Client: The target is a CoA-binding domain-containing protein.

Target sequence: MSPEKLLEDFKNWAVVGVSADKERYGYKIYKKLKAHGYNVFGINPGIQELDGDKVYKSLKDLPEKVDVVNFVVNPKIGISVVEDCAAEGVKYIWLQPGTVSDEVLELASEKEIEAVQACVLVGLSYKDQNK

Starting minibinder: SPPIQKFIKKLLKFAADVMRENGLPEETVKEVVDMLQEILEEIVAENPDLSDEELKEKIIKVVMELKPSVLYFKAASQ

In silico complex, binder last:
Amino acid sequence: MSPEKLLEDFKNWAVVGVSADKERYGYKIYKKLKAHGYNVFGINPGIQELDGDKVYKSLKDLPEKVDVVNFVVNPKIGISVVEDCAAEGVKYIWLQPGTVSDEVLELASEKEIEAVQACVLVGLSYKDQNK
Amino acid sequence: SPPIQKFIKKLLKFAADVMRENGLPEETVKEVVDMLQEILEEIVAENPDLSDEELKEKIIKVVMELKPSVLYFKAASQ
């Protein structure tokens, strides 16, 4: 599965590592996906809301299933997120720059989760150019 | 450290130039550079015991994770 196909084919996303701080990239990733029409749930156990949207503690707390989980957390935290993805039946994860490690990739492969290494800011920019 | 910060600036300029050469608009270039700067500063802060050479290796790895994405999406966007 290519990163372009994930952006084209799937509308239900979670972003793990969202921030309520408008200057942080976890906020910007969340807002960029929402602005492009995706149904996006933010996950961060340390905050309760982002611009009036509820933020969830974990994948199991989401009110509906998601197709793709976007990682905006360091690889050490990413390990437990991959385990959560496996437990919730998630088949696709999106690893932003700085979230990739051999350990994360190996665990995802072991759990039969397909991981792409890409940046949504780049992918959405090219998608806009093709409209 | 001042040498590592200078290295970060040079690497971010390189990443910005690559994005511009591959047709990304300035707004996107700024967004991605700001994101990379935040990530790289976190890596430096989280690893106070690493040498400058070890930090440079980590920093290069993160920036290089972006380059295949730029080339891949450009090819797919024809």
């Amino acid at each position: 599965m290519s990163p372009e196909k994930l952006l084209e084919d799937f509308k239900n996303w979670a972003v793990v590592g969202v921030s309520a701080d408008k200057e942080r990239y976890g906020y910007k990733i969340y807002k960029k996906l929402k602005a492009h029409g995706y149904n996006v749930f933010g996950i961060n156990p340390g905050i309760q809301e982002l611009d009036g949207d509820k933020v969830y503690k974990s994948l199991k707390d989401l009110p509906e299933k998601v197709d793709v989980v976007n990682f905006v957390v360091n690889p050490k935290i990413g390990i437990s997120v991959v385990e959560d993805c496996a437990a919730e039946g998630v088949k696709y994860i999106w690893l932003q720059p700085g979230t990739v490690s051999d350990e994360v990739l190996e665990l995802a492969s072991e759990k039969e989760i397909e991981a792409v290494q890409a940046c949504v800011l780049v992918g959405l920019s090219y998608k806009d150019q093709n409209k | 450290s001042p040498p590592i910060q200078k290295f970060i600036k040079k690497l971010l300029k390189f990443a910005a130039d690559v994005m511009r050469e591959n047709g990304l608009p300035e707004e996107t270039v700024k967004e991605v550079v700001d994101m990379l700067q935040e990530i790289l500063e976190e890596i430096v802060a989280e690893n106070p015991d690493l040498s400058d050479e070890e930090l440079k290796e980590k920093i290069i790895k993160v920036v290089m994770e972006l380059k295949p994405s730029v080339l891949y999406f450009k090819a797919a966007s024809q």

Consultant: All structures here are computed rather than measured, as is each verdict on whether a replacement strengthens, weakens or maintains binding.

Client: What does S69V/V70S do in the binder's third helix?

Consultant: Predicted binding stays about the same, so the starting sequence remains the working design. Binder S69 gives up a hydrogen bond to the backbone of target C119, and position 70 leaves target V122. Binder F73 also loses target P3, E4 and L7, so this patch seems to tolerate some loosening.

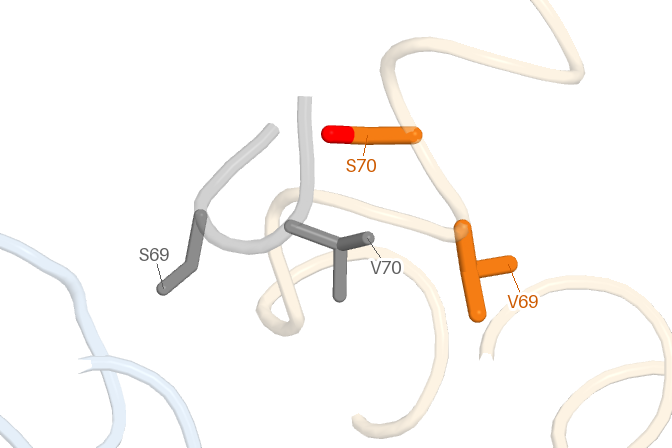
S69V/V70S with the old binder laid onto the new pose, old side chains gray and new ones orange; target residues, blue in close-ups, are too distant to appear here. Dashes in these pictures mark polar contacts in a single prediction; the text counts only contacts that most of the models share.

Client: How about P25V/V62L?

Consultant: The modelled interaction gets weaker, and the candidate is dropped. Binder loop position 25 only grazes the target either way. In helix 3, V62 rests against target P97 and G98, whereas leucine keeps only P97, and binder L66 loses target C119. Leucine may fit this target loop poorly, though removing the binder's rigid proline could also matter.

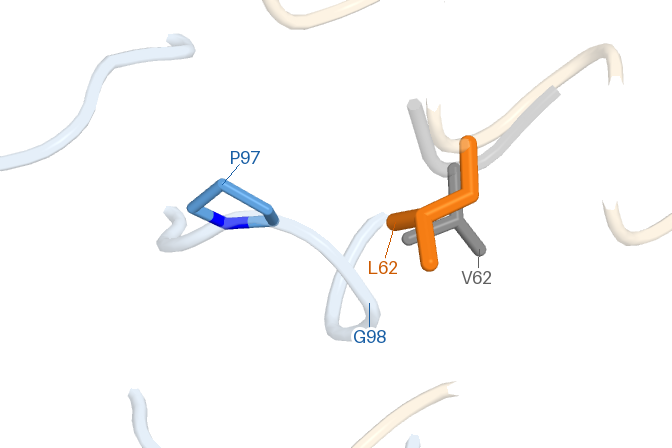
V62L beside target P97 and G98.

Client: And P2N/E65Q?

Consultant: Binding is predicted to hold level, so the working design stands. Binder position 2 has no lasting target contact. Glutamine at 65 preserves glutamate's hydrogen bond to the target G98 backbone and its contact with V100, suggesting the charge is dispensable. Binder L66 again loses target C119, here without evident cost.

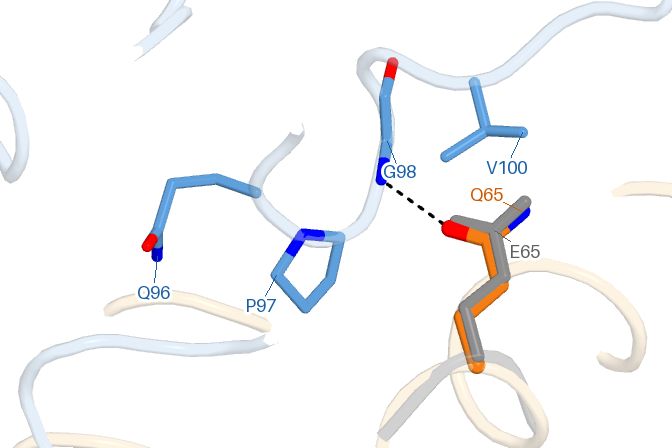
E65Q with target Q96, P97, G98 and V100.

Client: What happens with E38Q/K74H?

Consultant: This candidate is predicted to bind more tightly and becomes the working design. In helix 2, E38 had a salt bridge to target R24 and a hydrogen bond to the Y25 backbone. Glutamine hydrogen-bonds to both and adds the target E23 backbone, plausibly because its amide donates as well as accepts.

Nearby, binder D34 gains a salt bridge to target K28, and binder E42 a hydrogen bond to target Y25. Position 74 lies against target Y126 before and after, making E38Q the likelier contributor.

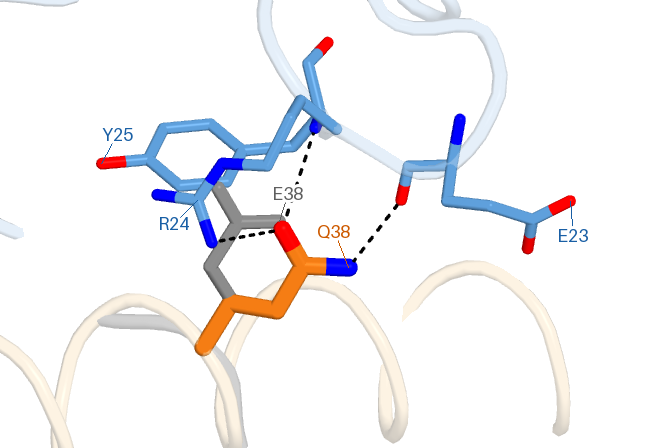
E38Q with target E23, R24 and Y25.

Client: Where does E31L/H74R lead?

Consultant: The modelled interaction is little changed, and neither replacement is kept. Binder E31 trades its salt bridge with target K32 for leucine packing against target K28 and L121, perhaps an even exchange. Arginine at 74 still meets target Y126.

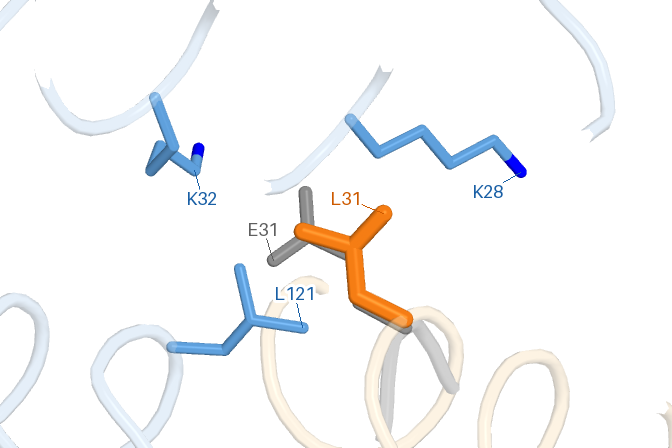
E31L among target K28, K32 and L121.

Client: What about P3V/N22Y in helix 1?

Consultant: Predicted binding is similar, leaving the working design in place. Binder position 3 stays off the interface. Position 22 loses its backbone hydrogen bond to target Y126, and binder F73 loses target W94, while binder Y72 picks up target E4. That hydrogen bond appears expendable.

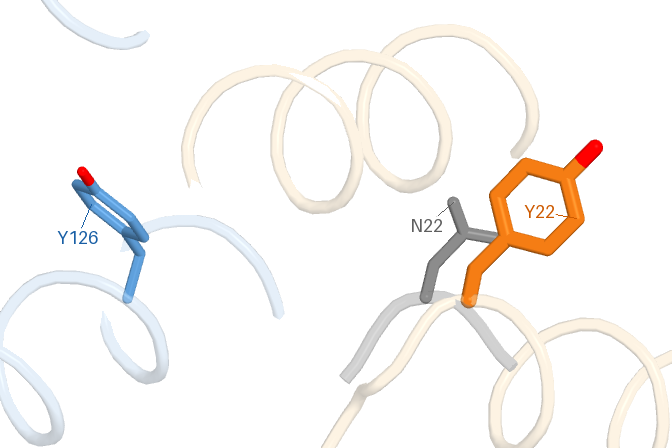
N22Y near target Y126.

Client: How does E46Q/P68A fare?

Consultant: It is predicted to improve binding, and both replacements join the working design. Direct contacts hardly explain why: binder position 46 only brushes target N74 either way, and 68 loses a faint touch on target Q117. Elsewhere, binder V70 and F73 gain target V122, while binder M35 loses target P97 and binder Y72 loses target S2. Removing proline may let helix 3 settle differently.

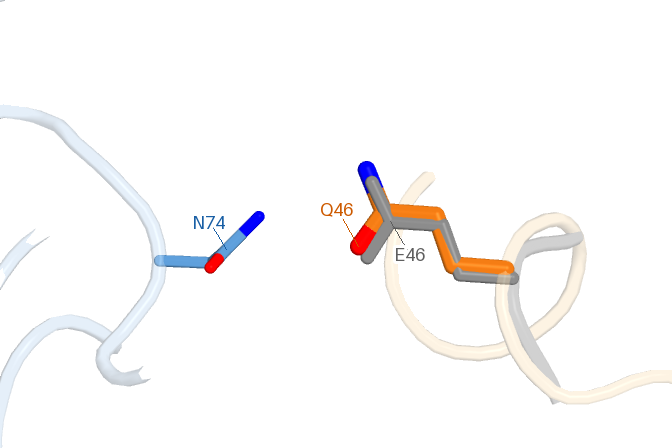
E46Q near target N74.

Client: What follows from L24N/Q38M?

Consultant: The candidate is predicted to bind more weakly and is set aside. Asparagine in the binder's loop keeps contact with target Y126 and adds a hydrogen bond. Methionine at 38, however, merely leans on target R24, losing the hydrogen bonds to E23, R24 and Y25. Binder D34 and E42 also lose target K28 and Y25, respectively. Dismantling this polar network probably explains the decline.

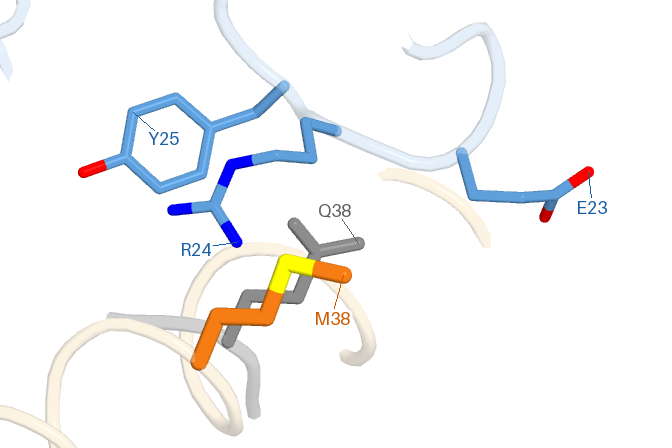
Q38M with target E23, R24 and Y25.

Client: And S69T/A76T?

Consultant: There is no clear shift in predicted binding, so the working design stays. Threonine at 69 retains a hydroxyl, the hydrogen bond to the target C119 backbone and contact with A118. Binder T76 adds a hydrogen bond to target E4, while binder F73 slips off target W94.

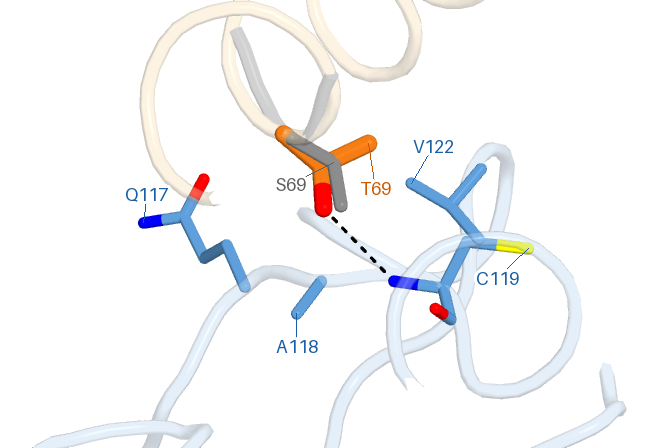
S69T with target Q117, A118, C119 and V122.

Client: What does G23V/Y72R do?

Consultant: The modelled interaction holds steady, and neither is carried forward. Binder position 23 bonds to target Q129 through its backbone, which valine can also do. Arginine at 72 keeps contact with target P3 and forms a salt bridge with E4, bringing no apparent advantage.

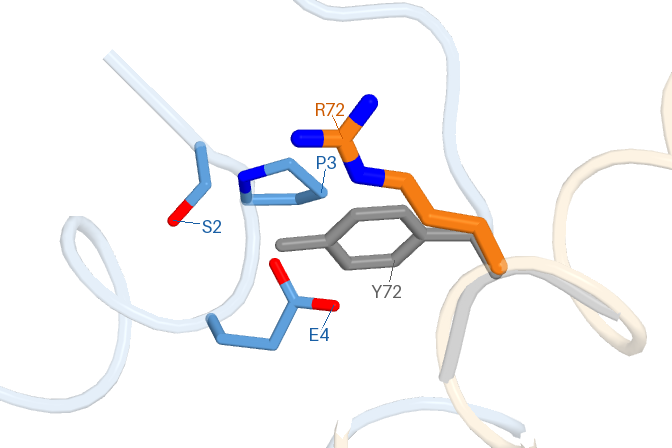
Y72R beside target S2, P3 and E4.

Client: How about I39V/V70Q?

Consultant: This pair is predicted to impair binding and is discarded. Binder 39 still touches target Y25, and binder 70 target V122, but valine offers less surface and glutamine puts a polar group against a nonpolar one. Either could contribute. Binder K61, E65 and F73 also lose contacts with target V100, P97 and V122, respectively.

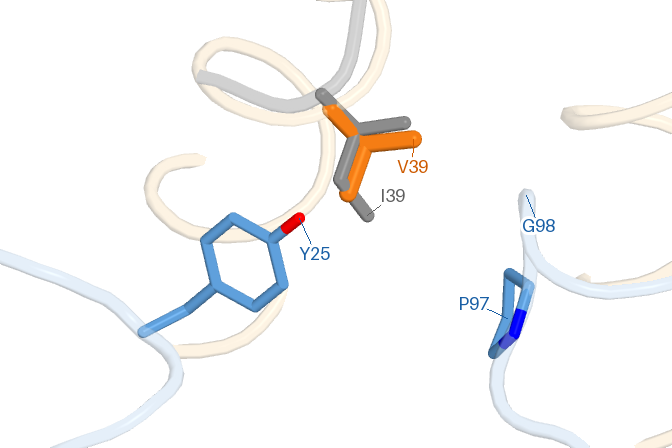
I39V with target Y25, P97 and G98.

Client: What comes of L66N/H74E?

Consultant: Predicted binding is essentially unchanged, and the working design is retained. Binder L66 sits against target P97, which asparagine scarcely reaches. Glutamate at 74 still contacts target Y126, as lysine, histidine and arginine do, so charge seems unimportant there.

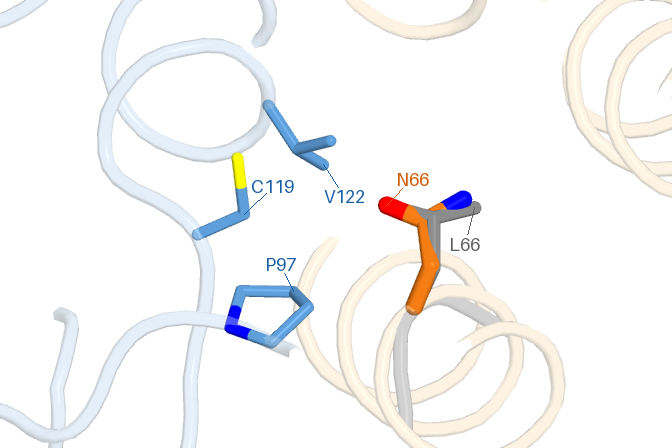
L66N with target P97, C119 and V122.

Client: And E31V/E65D?

Consultant: The modelled interaction is about as strong, and neither is adopted. Valine forfeits the salt bridge to target K32. The shorter aspartate loses the bond to the target G98 backbone and the packing against P97 and V100. The contacts do not explain why these losses cost so little.

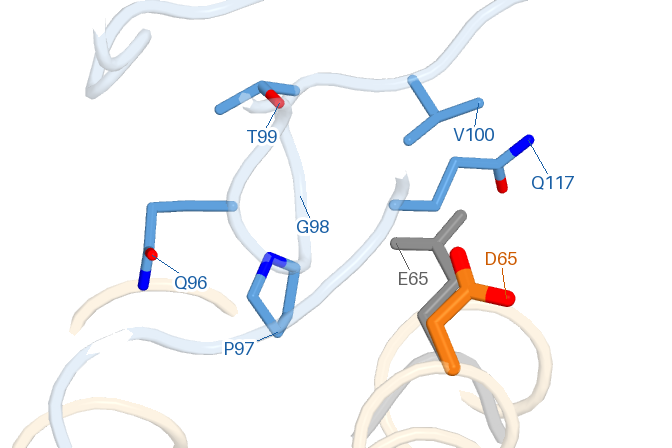
E65D beside target Q96 through V100 and Q117.

Client: What about Q46E/H74K?

Consultant: Binding is predicted to remain comparable, so the working design keeps Q46 and H74. Both replacements restore starting residues, with 46 still skimming target N74 and 74 still against target Y126. This points to E38Q and P68A as the sources of the earlier gains, although neither appears alone.

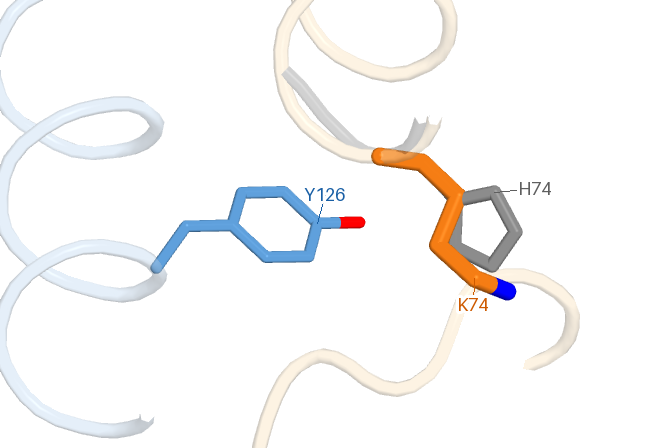
H74K beside target Y126.

Client: How does K61T/E65Q turn out?

Consultant: It makes little difference to predicted binding and is not kept. Threonine loses lysine's hydrogen bond to the target V100 backbone, while glutamine again reproduces glutamate's contacts along that loop. The bond from binder 61 seems optional.

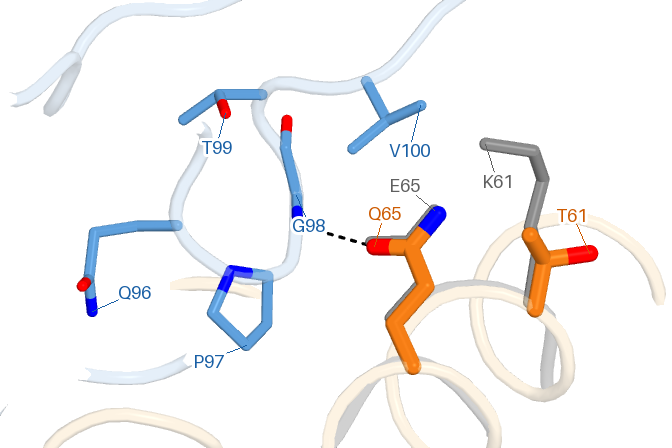
K61T/E65Q beside target Q96 through V100.

Client: What happens with E31S/L66F?

Consultant: The modelled interaction gets weaker, so the working design stands. Serine loses the salt bridge to target K32, but other candidates tolerate that loss. Phenylalanine reaches target C119 and V122 as well as P97, while binder K61 and E65 lose their hydrogen bonds to the target backbone. Its bulk may displace helix 3, though those bonds also vanish harmlessly with E31V/E65D, so the cause is uncertain.

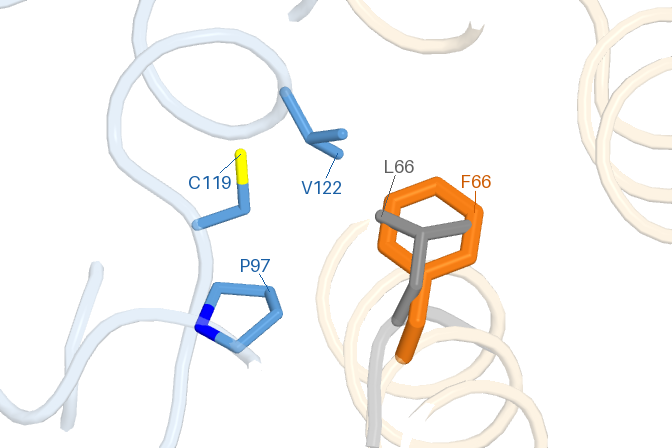
L66F with target P97, C119 and V122.

Client: Which design comes out best overall?

Consultant: The one carrying E38Q/E46Q/P68A/K74H, which is predicted to bind far more tightly than the start.

Final sequence: SPPIQKFIKKLLKFAADVMRENGLPEETVKEVVDMLQQILEEIVAQNPDLSDEELKEKIIKVVMELKASVLYFHAASQ

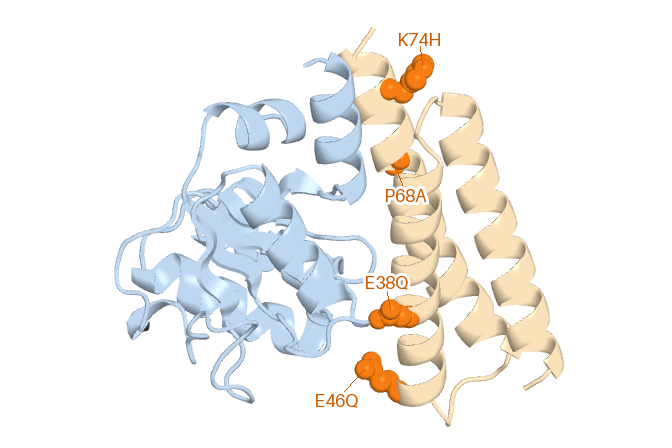
The final complex, target pale blue and binder pale orange, with side chains that differ from the start as orange spheres.

Client: What does this target want from a binder?

Consultant: The predictions favor a polar network on helix 2: glutamine at 38 bonding to target E23, R24 and Y25, flanked by acidic binder D34 and E42 facing target K28 and R24. They also favor nonpolar packing, with binder I39 on target Y25, V62 on target P97 and G98, and V70 and F73 around target V122, plus alanine over proline at binder 68.

Binder positions 31, 65, 69, 72 and 74 accept varied side chains, and extra contacts alone need not help. The replacements to avoid are methionine at 38, added bulk at 62 or 66, and I39V together with V70Q. Each warning is an inference from paired replacements.